# Mutating a nanobody against a GntR family regulator

The target is a GntR family transcriptional regulator from Lactobacillaceae.

Target sequence: MTEAKYKKIEAILKQRIIDQTYPLNSLLPKEIELAAEFNTSRPTINHAIHNLVQQGFLEQCKRLGTIVKRNKITQEFTHVIQSYNQEMDDKD

Starting nanobody, numbered sequentially rather than by an antibody scheme: QVQLQESGGGLVQAGGSLRLSCTASGRDLNLGNMGWFRQAPGKEREFVATVNLLVGFTDYADSVKGRFTISRDNAKNTVYLQMNSLKPEDTAVYYCAARSRYSSGGRDDFDYWGQGTQVTVSS

Every structure and every effect on binding described here is predicted by computation, not measured.

## Variant 1

What does p.Leu54Glu, in CDR2, do to the starting design?

Result: Predicted affinity is far higher, and this variant becomes the running best. The starting nanobody cannot be placed reliably on the target, whereas the new Glu54 forms a salt bridge with target Arg16 and rests against target Ile12. Pairing the charges probably anchors the loop, outweighing any repulsion from nearby target Glu37.

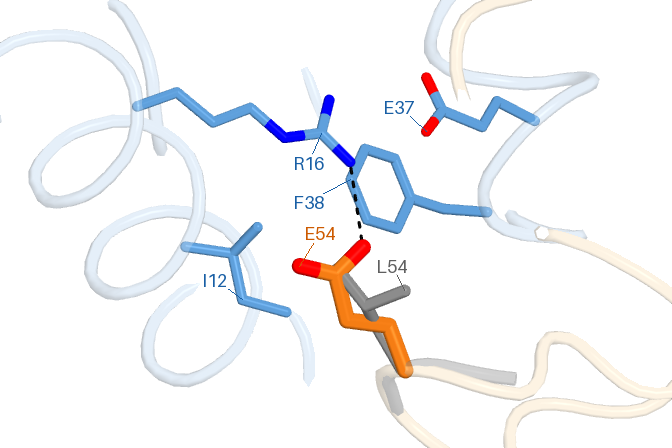
The p.Leu54Glu mutation, with the old side chain gray, the new one orange, and target Ile12, Arg16, Glu37 and Phe38 blue. Only one of the repeated predictions is pictured each time, with dashes for its possible hydrogen bonds; only those that persist from model to model count as bonds in the text.

## Variant 2

How does another CDR2 glutamate, p.Phe57Glu, fare?

Result: Predicted affinity decreases sharply. Binder Phe57 lies against target Lys5, Lys8, Ile9 and Phe38, and its backbone hydrogen-bonds to target Asn39. With glutamate, no dependable binding mode emerges. Despite the lysines' charge, this patch seems to prefer a ring that covers their hydrocarbon stems and greasy neighbours.

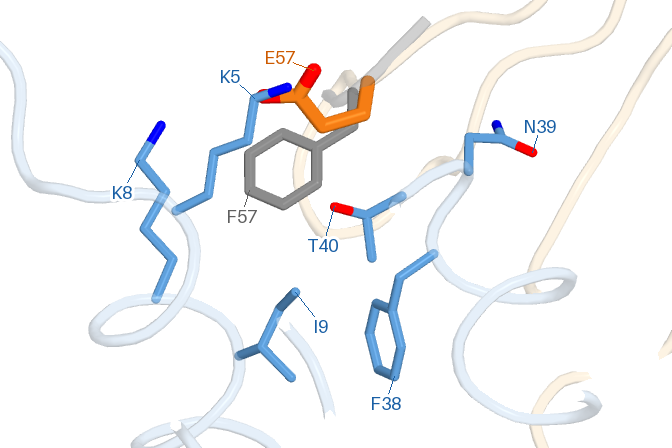
The p.Phe57Glu mutation beside target Lys5, Lys8, Ile9 and Phe38.

## Variant 3

What follows from p.Asn33Asp in CDR1?

Result: This is a much poorer predicted binder. Binder Asn33 hydrogen-bonds to the backbone of target Glu37, and with aspartate the nanobody's placement becomes uncertain. Aspartate has a similar shape but cannot donate a hydrogen bond, and it brings negative charge toward an acidic residue. Either could be responsible.

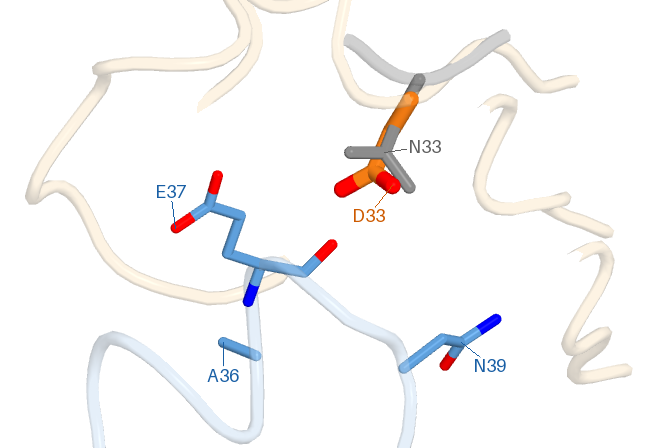
The p.Asn33Asp mutation near target Ala36, Glu37 and Asn39.

## Variant 4

What happens when p.Phe57Trp enlarges the ring in CDR2?

Result: Predicted affinity increases, and Trp57 joins Glu54 in the running best. Like phenylalanine, tryptophan meets target Lys5, Lys8, Ile9 and Phe38 and keeps the backbone bond to target Asn39. Nearby, binder Val55 trades target Ile12 for Lys8, and binder Asp59 settles against target Asn39. The broader ring plausibly covers the same patch more fully.

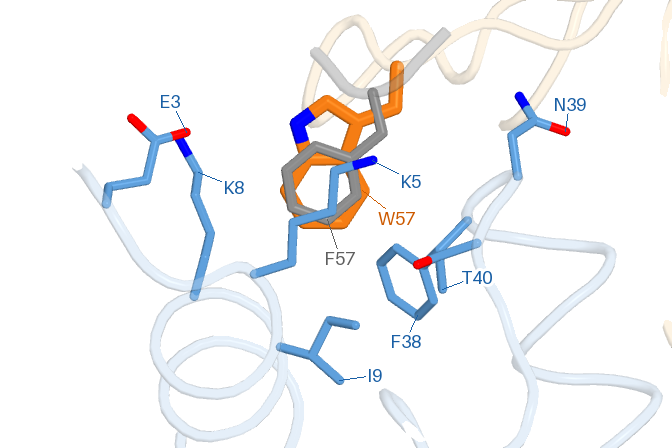
The p.Phe57Trp mutation among target Lys5, Lys8, Ile9, Phe38 and Asn39.

## Variant 5

What is the effect of p.Ser104Ala + p.Gly105Thr + p.Gly106Ser in CDR3?

Result: The combination is expected to help, and all three mutations are carried forward. Where binder Ser104 only grazes target Glu33, Ala104 sits against target Ala36 and Glu37. Binder Arg99 also gains a hydrogen bond to the backbone of target Ala36, while binder positions 105 and 106 stay at the fringe. A methyl group may suit this helix surface, and replacing glycines may steady the loop, but this variant cannot separate the effects.

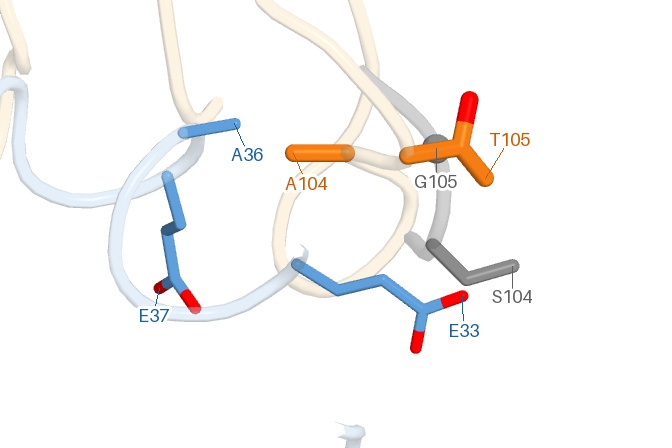
The p.Ser104Ala + p.Gly105Thr mutations with target Glu33, Ala36 and Glu37.

## Variant 6

How does p.Asn33Gly + p.Thr50Gln + p.Ser106Asp, spanning all three CDRs, compare?

Result: Predicted affinity is far lower. In the running best, Asn33 bonds to the backbone of target Glu37, while Thr50 and Ser106 just skim target Asn39 and Ala36, respectively. The variant has no well-defined position on the target. Losing the Asn33 amide is a likely cause, given variant 3, though the other mutations may contribute.

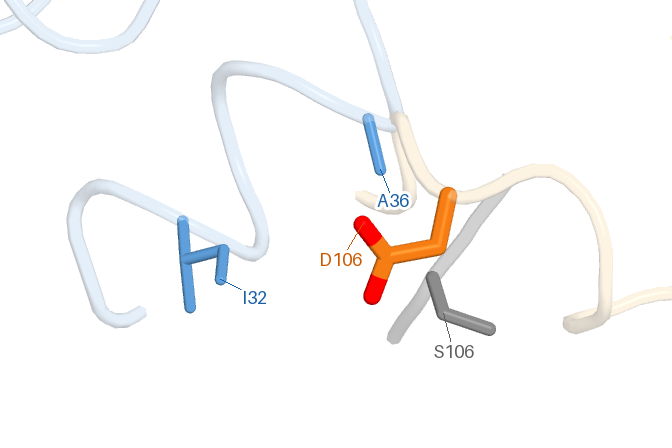
The p.Ser106Asp mutation near target Ile32 and Ala36, with the variant laid onto the earlier design's pose.

## Variant 7

What comes of p.Thr58Lys + p.Asp59Asn + p.Thr105Ala, in CDR2 and CDR3?

Result: The set is expected to hurt greatly. The mutated positions keep their mostly light contacts, 58 and 59 with target Asn39 and 105 with target Glu33 and Ala36. Elsewhere, binder Trp57 reaches target Thr40, but binder Arg99 and Ala104 both let go of target Ala36. The damage may therefore be indirect, through a shift in CDR3.

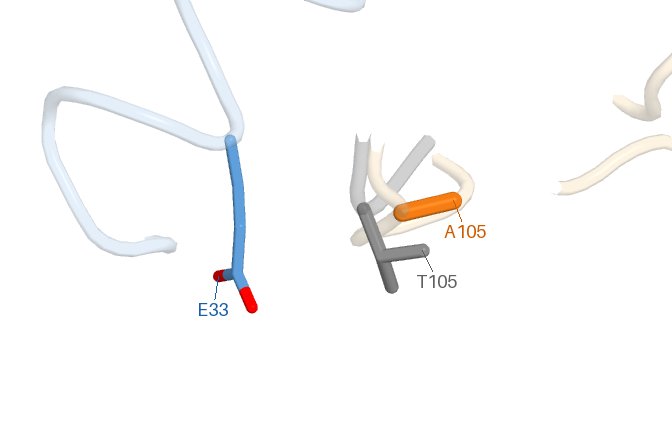
The p.Thr105Ala mutation beside target Glu33.

## Variant 8

Where does p.Trp57Phe + p.Thr58Pro + p.Ala104Val lead?

Result: Predicted affinity decreases steeply. In CDR2, the smaller ring loses target Phe38, while Pro58, like threonine, hardly meets target Asn39. In CDR3, Val104 gives up alanine's contact with target Ala36 and Glu37 and only brushes Glu33. Variant 4 suggests that phenylalanine accounts for some of the loss, and rigid proline or branched valine may add to it.

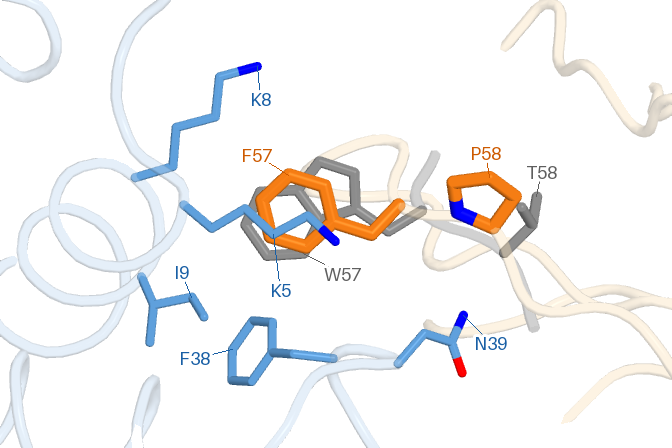
The p.Trp57Phe + p.Thr58Pro mutations with target Lys5, Lys8, Ile9, Phe38 and Asn39.

## Variant 9

What does p.Tyr102Asp do in CDR3?

Result: It gives a far poorer predicted binder. Binder Tyr102 leans on target Arg16 and Thr21. Aspartate instead makes a salt bridge with target Arg16 and a hydrogen bond to target Tyr22, but lies near the negative charge of target Glu37. The new polar bonds apparently cannot repay that repulsion and the loss of the ring.

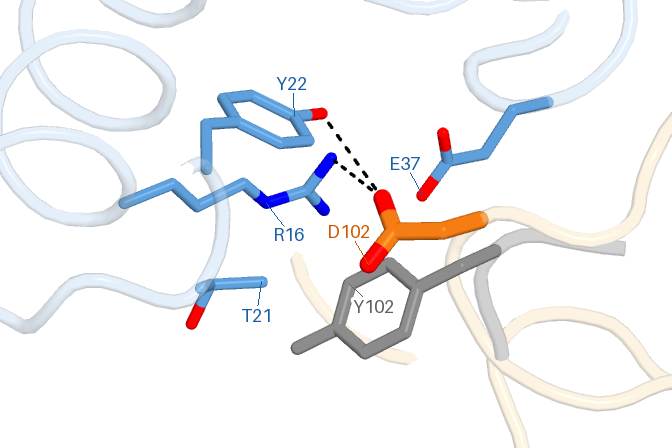
The p.Tyr102Asp mutation among target Arg16, Thr21, Tyr22 and Glu37.

## Variant 10

How does the design respond to p.Ser106Arg in CDR3?

Result: Predicted affinity is essentially unchanged, so the running best keeps Ser106. Both side chains make only glancing contact with target Ala36. The long, charged arginine probably finds room in solvent without gaining a partner.

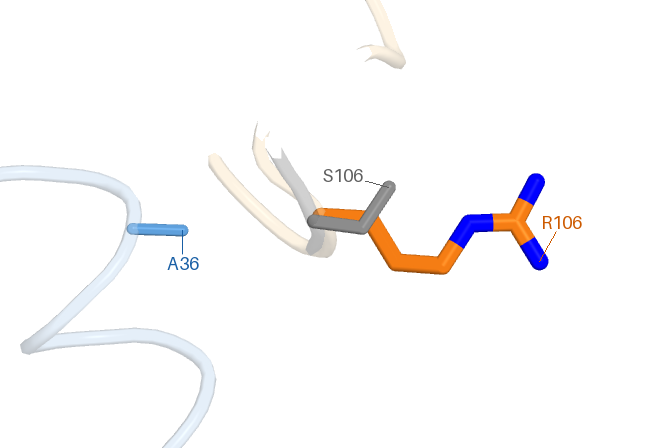
The p.Ser106Arg mutation beside target Ala36.

## Variant 11

What happens with p.Trp57Thr in CDR2?

Result: Predicted affinity is much lower. Threonine keeps the contact with target Lys5 and the backbone bond to target Asn39, and adds a hydrogen bond to the backbone of target Phe38. However, it no longer covers target Lys8, Ile9 or Phe38. Broad nonpolar contact appears to matter more here than an extra hydrogen bond.

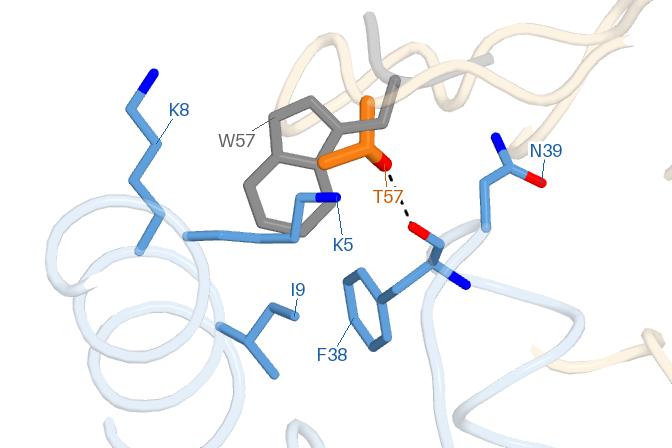
The p.Trp57Thr mutation with target Lys5, Lys8, Ile9, Phe38 and Asn39.

## Variant 12

What if p.Ser106Gly restores a starting residue in CDR3?

Result: The reversal is expected to hurt, which credits Ser106 with a contribution of its own. Contacts do not explain this, since either residue scarcely reaches target Ala36. Because arginine does about as well as serine, glycine's extra backbone flexibility is a plausible cause.

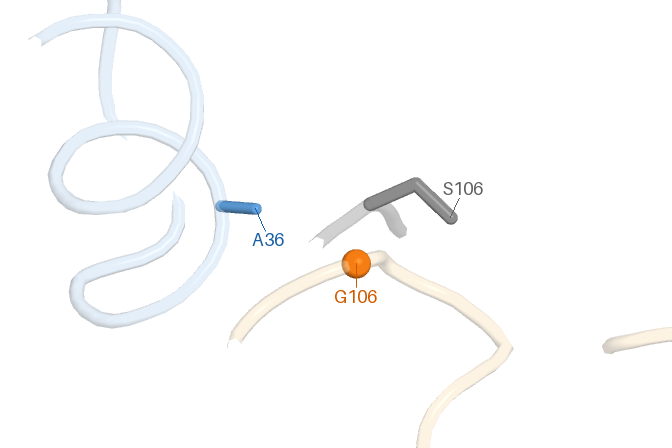
The p.Ser106Gly mutation beside target Ala36.

## Variant 13

How does CDR3 take p.Tyr102Ile + p.Ala104Leu + p.Arg107Gly?

Result: Predicted affinity decreases greatly. Binder Ile102 only skims target Thr21 and Tyr22, lacking tyrosine's hold on Arg16. Binder Leu104 meets target Pro29 instead of Ala36 and Glu37, and Gly107 loses arginine's faint contact with target Ala36. Some contacts form elsewhere, but binder Val55 leaves target Lys8 and Phe38, and binder Arg99 loses its hydrogen bond. The interface seems to shift, and no single mutation can be blamed.

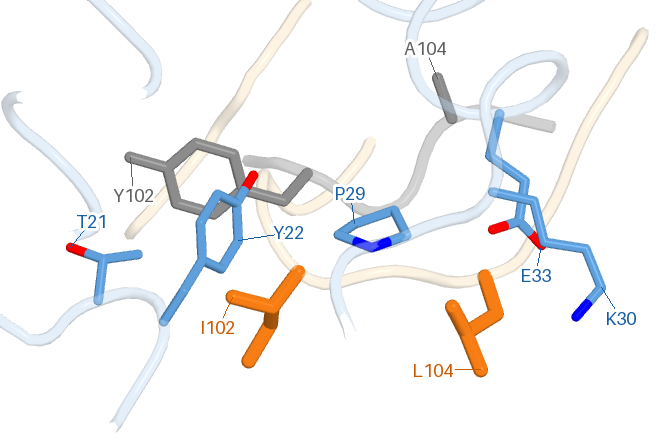
The p.Tyr102Ile + p.Ala104Leu mutations near target Thr21, Tyr22, Pro29 and Glu33, with the old binder laid onto the new pose.

## Variant 14

What does an aromatic ring in CDR1, p.Asn33Tyr, bring?

Result: This variant is a much poorer predicted binder. The asparagine that bonds to the backbone of target Glu37 is gone, and no reliable complex is modelled. Tyrosine is probably too large to reproduce that bond. Together with aspartate and glycine, it points to a need for a compact amide.

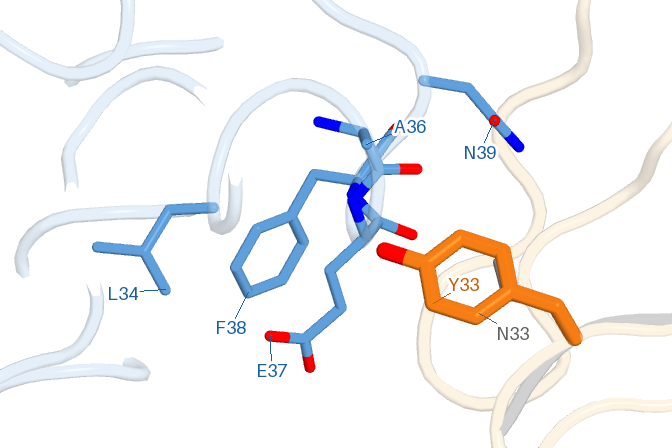
The p.Asn33Tyr mutation near target Ala36, Glu37 and Phe38, with the variant laid onto the earlier design's pose.

## Variant 15

What is the outcome of p.Asn52Trp + p.Thr58Ile + p.Asp59Glu in CDR2?

Result: Predicted affinity is far lower. In the running best, Asn52 hydrogen-bonds to the backbone of target Glu37 and nestles against target Phe38, while Asp59 and, faintly, Thr58 touch target Asn39. The variant finds no convincing fit. Tryptophan may crowd the snug asparagine site, although its effect is not isolated.

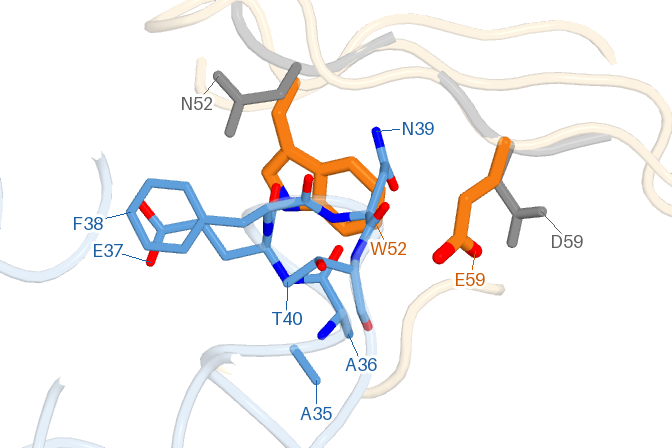
The p.Asn52Trp + p.Asp59Glu mutations near target Glu37, Phe38 and Asn39, with the variant laid onto the earlier design's pose.

## Variant 16

How does p.Thr58Ser + p.Arg99Leu + p.Thr105Ile fare?

Result: These mutations are expected to hurt severely. Position 58 in CDR2 stays marginal, while in CDR3 Leu99 loses arginine's bond to the backbone of target Ala36. Binder Ile105 presses on target Ala36 and Glu37 more closely than threonine does, but binder Ala104 loses those same partners. The new contact thus seems merely to replace an old one, leaving the hydrogen bond uncompensated.

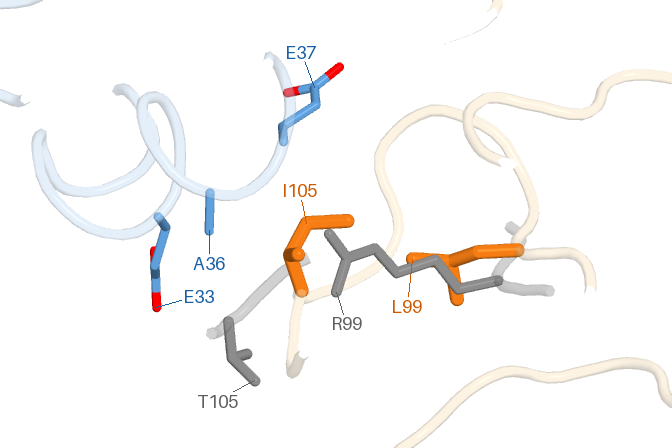
The p.Arg99Leu + p.Thr105Ile mutations with target Glu33, Ala36 and Glu37.

## Variant 17

What does p.Glu54Pro do in CDR2?

Result: Predicted affinity decreases sharply. Binder Glu54 pairs with target Arg16 and lies against target Ile12, and with proline the nanobody's placement is again unresolved. Neither proline nor the original leucine can form the salt bridge, which supports its role as an anchor. Proline may also distort the loop.

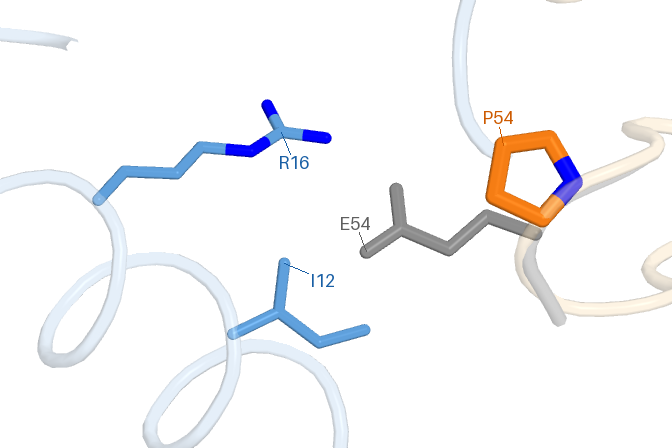
The p.Glu54Pro mutation near target Ile12 and Arg16, with the variant laid onto the earlier design's pose.

## Which design comes out best?

Variant 5 is the best overall, with far higher predicted affinity than the start. It carries p.Leu54Glu + p.Phe57Trp + p.Ser104Ala + p.Gly105Thr + p.Gly106Ser, and its interface is modelled with confidence.

Final sequence: QVQLQESGGGLVQAGGSLRLSCTASGRDLNLGNMGWFRQAPGKEREFVATVNLEVGWTDYADSVKGRFTISRDNAKNTVYLQMNSLKPEDTAVYYCAARSRYSATSRDDFDYWGQGTQVTVSS

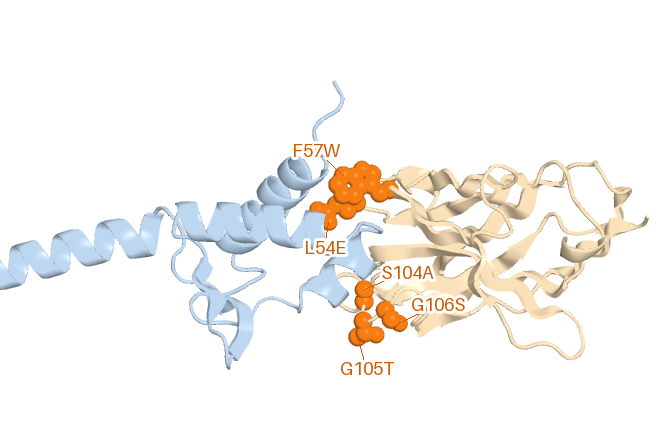
The final complex, with the target pale blue, the binder pale orange and the side chains that differ from the start as orange spheres.

## What does this target want from a binder?

In CDR2, the predictions favor glutamate at position 54 to pair with target Arg16, and a large aromatic at 57, preferably tryptophan, across target Lys5, Lys8, Ile9 and Phe38. They also favor compact amides facing the backbone of target Glu37, with firmer evidence for binder Asn33 than for Asn52.

In CDR3, they favor tyrosine at 102 against target Arg16 and Thr21, and serine or arginine over glycine at 106. Binder Arg99 and a small Ala104 appear to secure target Ala36, though that evidence comes from combined mutations.

The predictions argue against replacing binder Asn33 or Glu54, shrinking residue 57, or exchanging the rings at 57 and 102 for acids, even with positive target residues nearby. On this surface, a new salt bridge or hydrogen bond is not expected to make up for lost aromatic contact.